The target is a TIGR02391 family protein from Streptomyces.

Target sequence: MIDEAETAKEGAVPRFAPAQMHPVVWTAAAAHWTTHQYRVAVREASEALTVHWKTKLGRHDVDDTPFWQQTLSSGAPEPGKPKLAWPGDPVAKTIRSMRGGLEPLGKALSYLATGLNLTVRNVTTHTRDELSEQEGMERLAAYSYFARLLDKCEVRRADESASVAGPPEATGHLPVR

Starting minibinder: SEFEEVFGLTPEELDKLLDKMEKSDDPLIVGQAMLIKFVLNNPDSPFEFDEEDTEELKALLRFAIRRYKKKQ

Computed backbone of the complex, before any changes:
């Protein structure tokens, strides 16, 4: 019966080496993972990814959940509140509601975070705080792939000069260089 | 495609499977399905990023399908 559980891991679950994982995710997870603290590894990876992007976008002004909701929402960015957008052709042959919008990724992240937090609310204290290796790997892989998708996004920022009164596009936009 | 060869599903069958997975009561399965479905349904962002990205997506899909089947 031991063979069935290990076979399921090796035969049904793809080999997933730490070297293939997104570096922000693995750098945060590694010390905890190698000491079998799988829940802490996943939590630290999730937090590190959030901090990484808050730093890149200058958004330490907001809590983590609203940060992702704002950053991955559709619509034009506001000054000081850049958004991520998918770089593909929004008009070609896709649903118009998906043009540059990352709401599906924001919802995916919310579900991933919920899945992590549900194990905390279990009242069995020892096992409540720890994931199996398989459960940890499933969650870490999801955060790793999410991180890779974010790296492929474009950053959209409101024109900072547009916050000055008057129409900014009529002035000095011709960069010579 | 490589996904059809790995999973034995047409693109339509895979899309229908992902739709069912999004309706699971397991938040992890829902989140994984939404992530995969986003990539597969955005034709302007094909799996041609690089080989590593493609292999990781296949791994994620295997994890998600395995977990979904186990919970049925």

All structures and effects on binding are presumably reasonable estimates from computation, not measurements.

## Mutant 1: G31A/M34Y/E56N

In the starting design, the first template, binder G31 grazes target A108, Y111 and L112, and binder M34 lies against K107, A108 and Y111. Binder E56 contacts target F16 and Y145, hydrogen-bonds to S144 and the Y145 backbone, and pairs with R148. Against the template, G31A/M34Y/E56N loses heavily on predicted affinity. No reliable pose emerges, and this mutant alone cannot show which mutation is responsible.

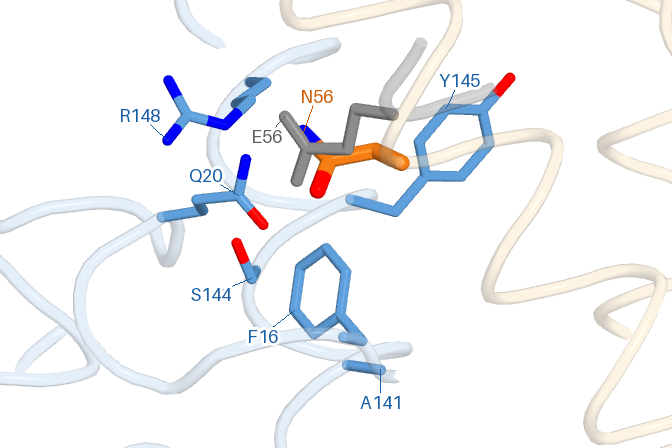
E56N, with the old side chain gray, the new one orange, and target residues including S144, Y145 and R148 blue. Dashes in these pictures mark polar contacts in a single prediction; some don't hold up in repeat predictions, and the text doesn't count them.

## Mutant 2: G31A

G31A alone adds a methyl group where binder helix 3 skims target A108, Y111 and L112. The modelled binder is likely much looser than the template. Again it has no dependable pose. The helices probably approach too closely to admit a side chain, which would suffice to explain the previous loss.

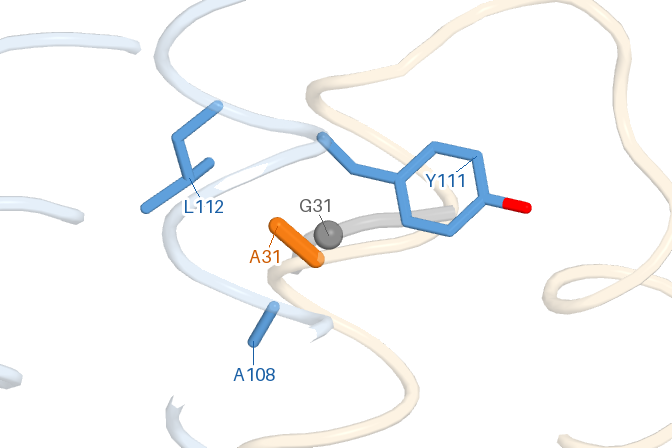
G31A laid onto the template's pose, beside target A108, Y111 and L112.

## Mutant 3: F63L

F63L replaces a ring on binder helix 4 that sits among target P14, M137, E138 and A141. It would seem to leave predicted affinity far lower. Leucine retains only E138, suggesting that the larger ring is needed to span the target's loop and helix.

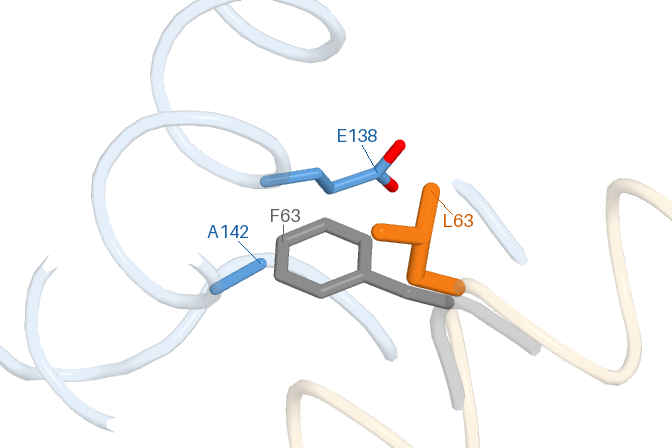
F63L near target E138 and A142, with the old binder laid onto the new pose.

## Mutant 4: L28W

L28W enlarges a helix 3 residue that rests on target R139. The calculations indicate that it disfavors complex formation. Tryptophan instead meets target L112, L116 and A142. Despite some gains elsewhere, binder L35, F38 and V39 lose target F146, L102 and L149, respectively, so the bulky ring may disturb packing along the helix.

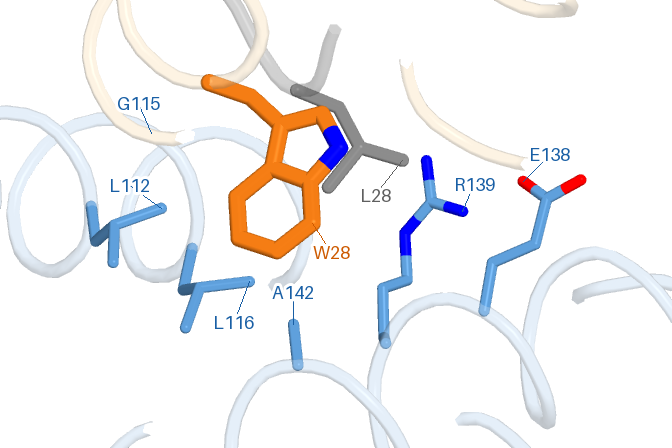
L28W among target L112, L116, R139 and A142.

## Mutant 5: V30R

V30R places a long, charged side chain where valine on helix 3 touches target Y111. One would expect this mutant to bind much more weakly than the template. With no trustworthy pose, the reason is uncertain, although a compact nonpolar group plausibly fits the tyrosine better.

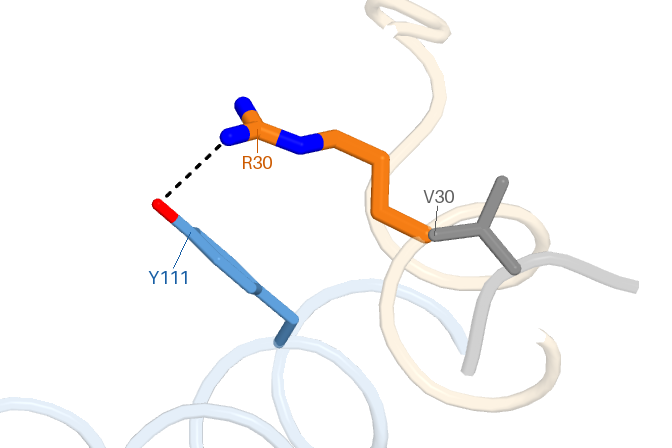
V30R beside target Y111.

## Mutant 6: L60A

L60A shortens a helix 4 residue seated on target A141, A142 and Y145. Against the template, it loses on computed affinity. Alanine makes no lasting contact, the binder shifts, and its F38 leaves target W86. Leucine probably fills the space above the target's small alanines and steadies the pose.

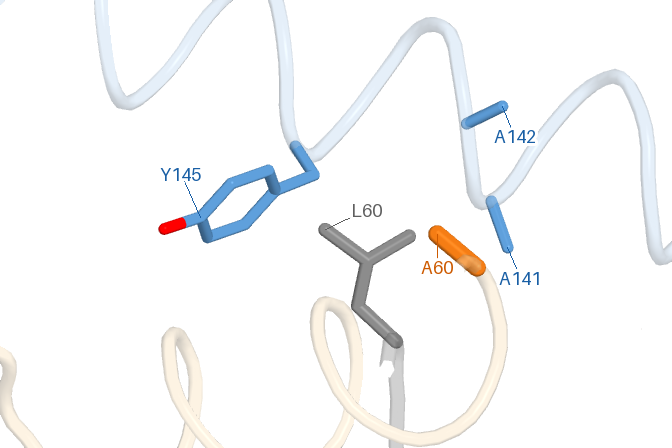
L60A facing target A141, A142 and Y145.

## Mutant 7: E22M/M34Y/A59T

Binder E22, on helix 2, has no regular partner. Binder M34 contacts target K107, A108 and Y111, while A59 on helix 4 brushes target P14 and F16. E22M/M34Y/A59T is predicted to be a far looser binder than the template. The new methionine reaches target M98 and the threonine F16, but the tyrosine keeps only Y111, which binder V30 loses. Helix 3 may be seated less well, though no single mutation can be blamed.

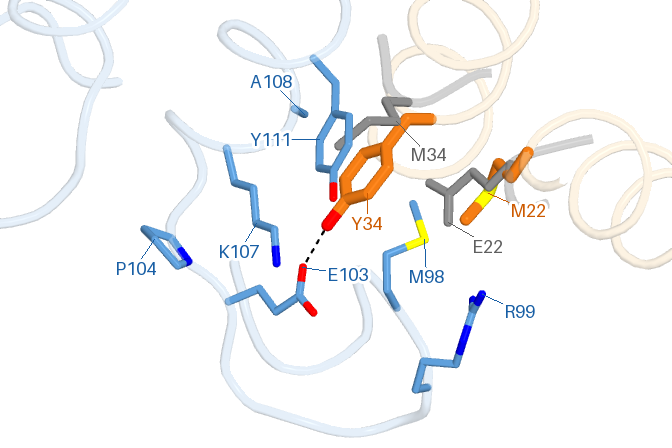
M34Y and E22M with target M98, K107, A108 and Y111.

## Mutant 8: N41D

N41D adds a negative charge at a helix 3 position lacking any persistent target contact. It appears to leave predicted affinity higher. Aspartate forms a salt bridge with target R99, and binder R67 gains another with target E135. Charge complementarity is the likely benefit, and this mutant becomes the template.

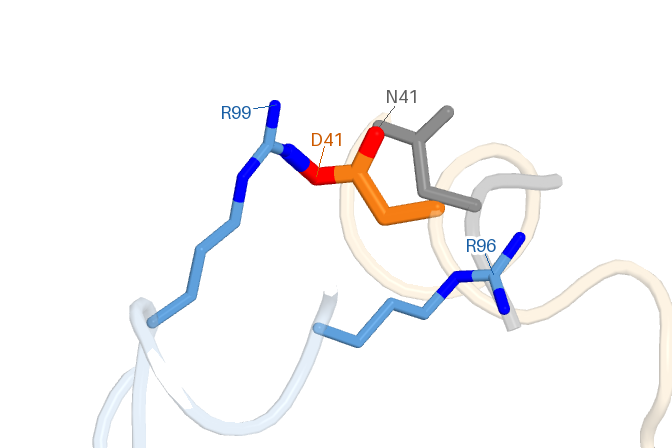
N41D near target R96 and R99.

## Mutant 9: N42Q

N42Q lengthens a binder loop residue that leans on target W86. The calculations indicate that it favors complex formation. Glutamine keeps that contact, while binder S45 leaves W86 and binder E52 gains a salt bridge with target R148. The extra methylene may position the amide better against the indole. N42Q joins N41D in the template.

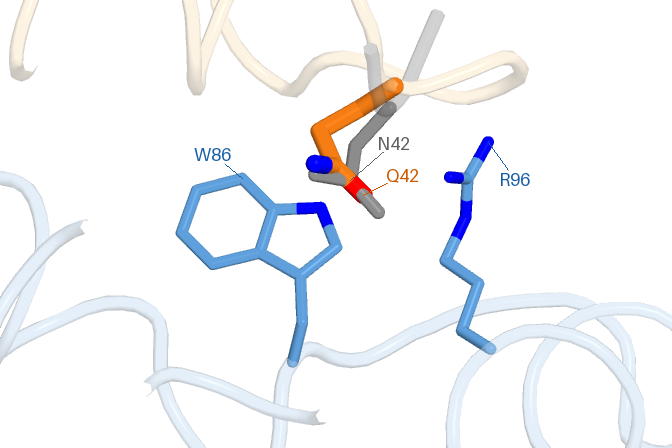
N42Q near target W86 and R96.

## Mutant 10: P27A/F38T/R67A

Binder P27 touches target Y111 and G115, binder F38 nestles among W86, L102, P104 and L105, and binder R67 pairs with E135 and E138 close to the target's like-charged R139. One would expect P27A/F38T/R67A to bind far more weakly than the template. No convincing pose is found. Removing the ring from its hydrophobic pocket is a plausible cause, but the mutations are not separated.

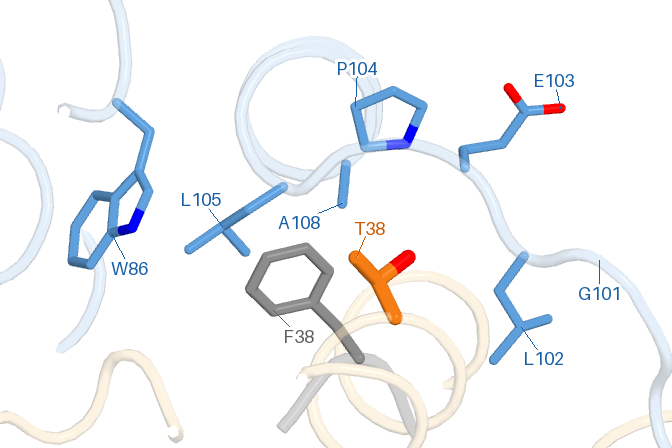
F38T among target W86, L102, P104 and L105.

## Mutant 11: M34Y

M34Y by itself replaces the methionine lying across target K107, A108 and Y111. Against the template, it roughly ties on predicted affinity. Tyrosine keeps the same partners, so this surface seems to accept either side chain, and the loss in mutant 7 probably involves the accompanying mutations. The template retains methionine.

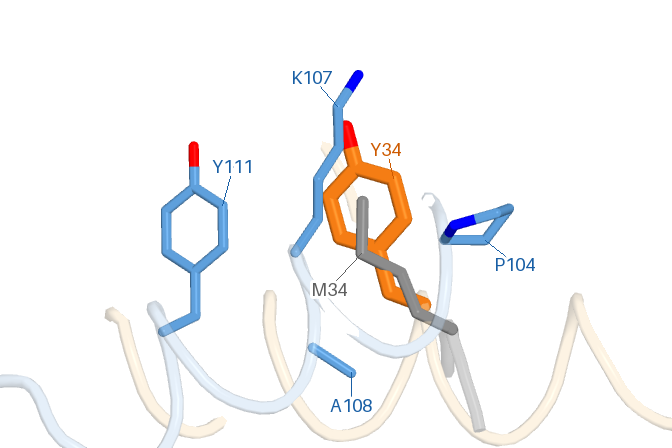
M34Y against target K107, A108 and Y111.

## Mutant 12: Q42R

Q42R puts a positive charge on the loop residue touching target W86. The modelled complex is likely much looser than the template's. Arginine finds no stable partner, the pose moves, and binder L35 trades target A108, A142 and F146 for L149. Repulsion from nearby target R96 and R99 is a reasonable explanation, consistent with the benefit of aspartate one position earlier.

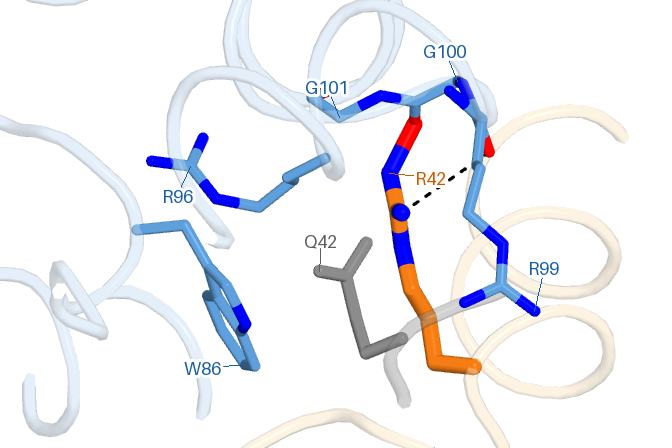
Q42R with target W86, R96 and R99.

## Mutant 13: D53Q

D53Q neutralizes a helix 4 residue that forms salt bridges with target R148 and K152. It would seem to leave computed affinity about where it was. Glutamine rests against R148, which also loses its bridge to binder E52. New contacts may compensate, including a hydrogen bond from the binder's E48 backbone to target K152. The mutation is not carried forward.

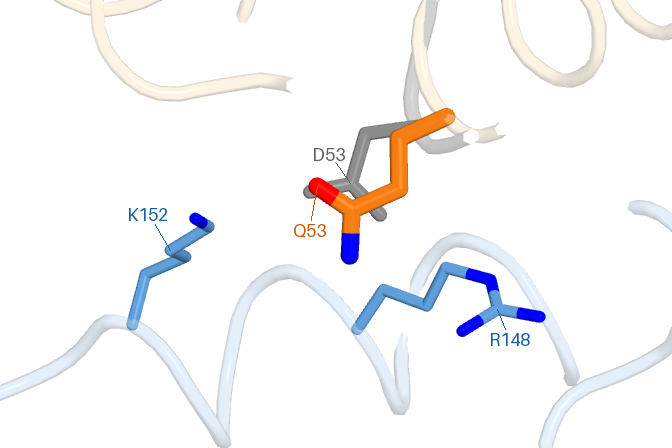
D53Q beside target R148 and K152.

## Mutant 14: E56N/A59T/R66F

On binder helix 4, E56 contacts target F16 and Y145, hydrogen-bonds to S144 and pairs with R148. Binder A59 also touches F16, whereas binder R66 has no consistent partner. The calculations indicate that E56N/A59T/R66F favors complex formation. Asparagine stays against target Y145 and R148 without the polar bonds, threonine keeps F16, and phenylalanine meets V13, P14 and Q134. The pose shifts, letting the backbones of binder E5 and F7 hydrogen-bond to target K9. These gains may outweigh the lost bonds, although no mutation can be credited individually. All three enter the template.

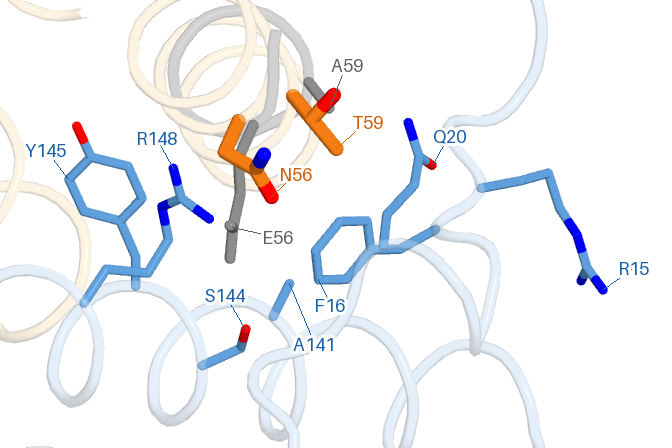
E56N and A59T with target F16, S144, Y145 and R148.

## Mutant 15: G31A/M34Y/D50S

Binder G31 and M34 still face the target helix bearing A108 and Y111, and binder D50, in a loop, lightly brushes target R148. One would expect G31A/M34Y/D50S to bind much more weakly than the template. Alanine presses on target L112, tyrosine lacks the K107 contact, serine holds no partner, and the backbone bonds to target K9 vanish. Given the single mutants, crowding by G31A is the likeliest cause, though D50S is untested alone.

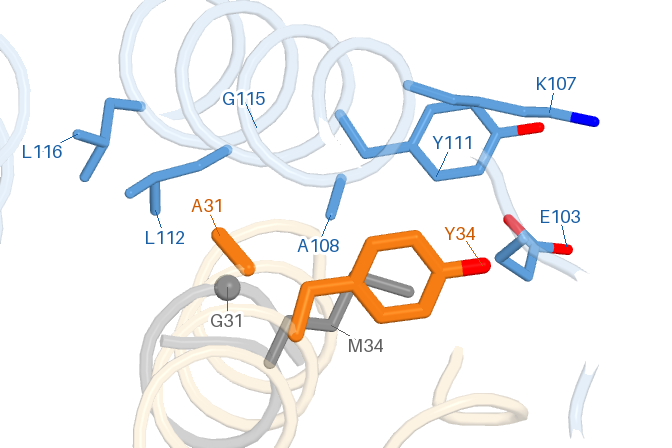
M34Y and G31A against target K107, A108, Y111 and L112.

## The resulting design

The best design is mutant 14, which carries N41D/N42Q/E56N/A59T/R66F and is predicted to bind far better than the starting design.

Final sequence: SEFEEVFGLTPEELDKLLDKMEKSDDPLIVGQAMLIKFVLDQPDSPFEFDEEDTENLKTLLRFAIFRYKKKQ

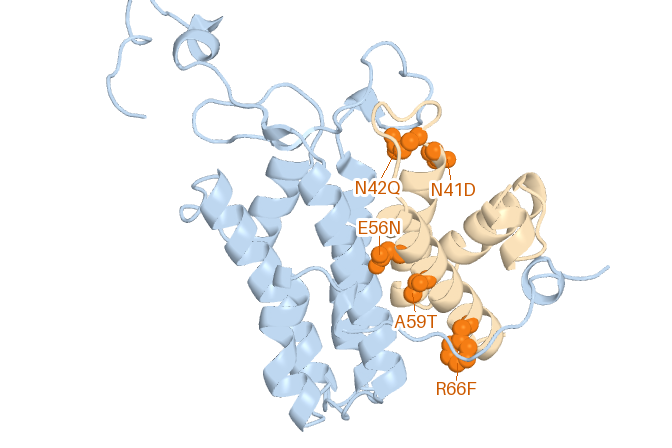
The final complex, with the target pale blue, the binder pale orange and side chains that differ from the start as orange spheres.

The predictions favor a largely nonpolar interface carried by binder helices 3 and 4. On helix 3, they favor glycine at 31 for close approach, valine at 30 and leucine at 28, while 34 accepts methionine or tyrosine. Binder F38 fills the pocket beside target W86, although its contribution is never isolated. On helix 4, they favor leucine at 60 and an aromatic ring at 63, with N56, T59 and F66 supported only as a set.

Near target W86, R96 and R99, the preference is for an acid at binder position 41 and neutral glutamine at 42. In the final model that glutamine hydrogen-bonds to W86, though the aspartate's salt bridge is no longer seen. The charge at binder position 53 appears dispensable. The predictions argue against even alanine at 31, tryptophan at 28, arginine at 30 or 42, and smaller side chains at 60 or 63.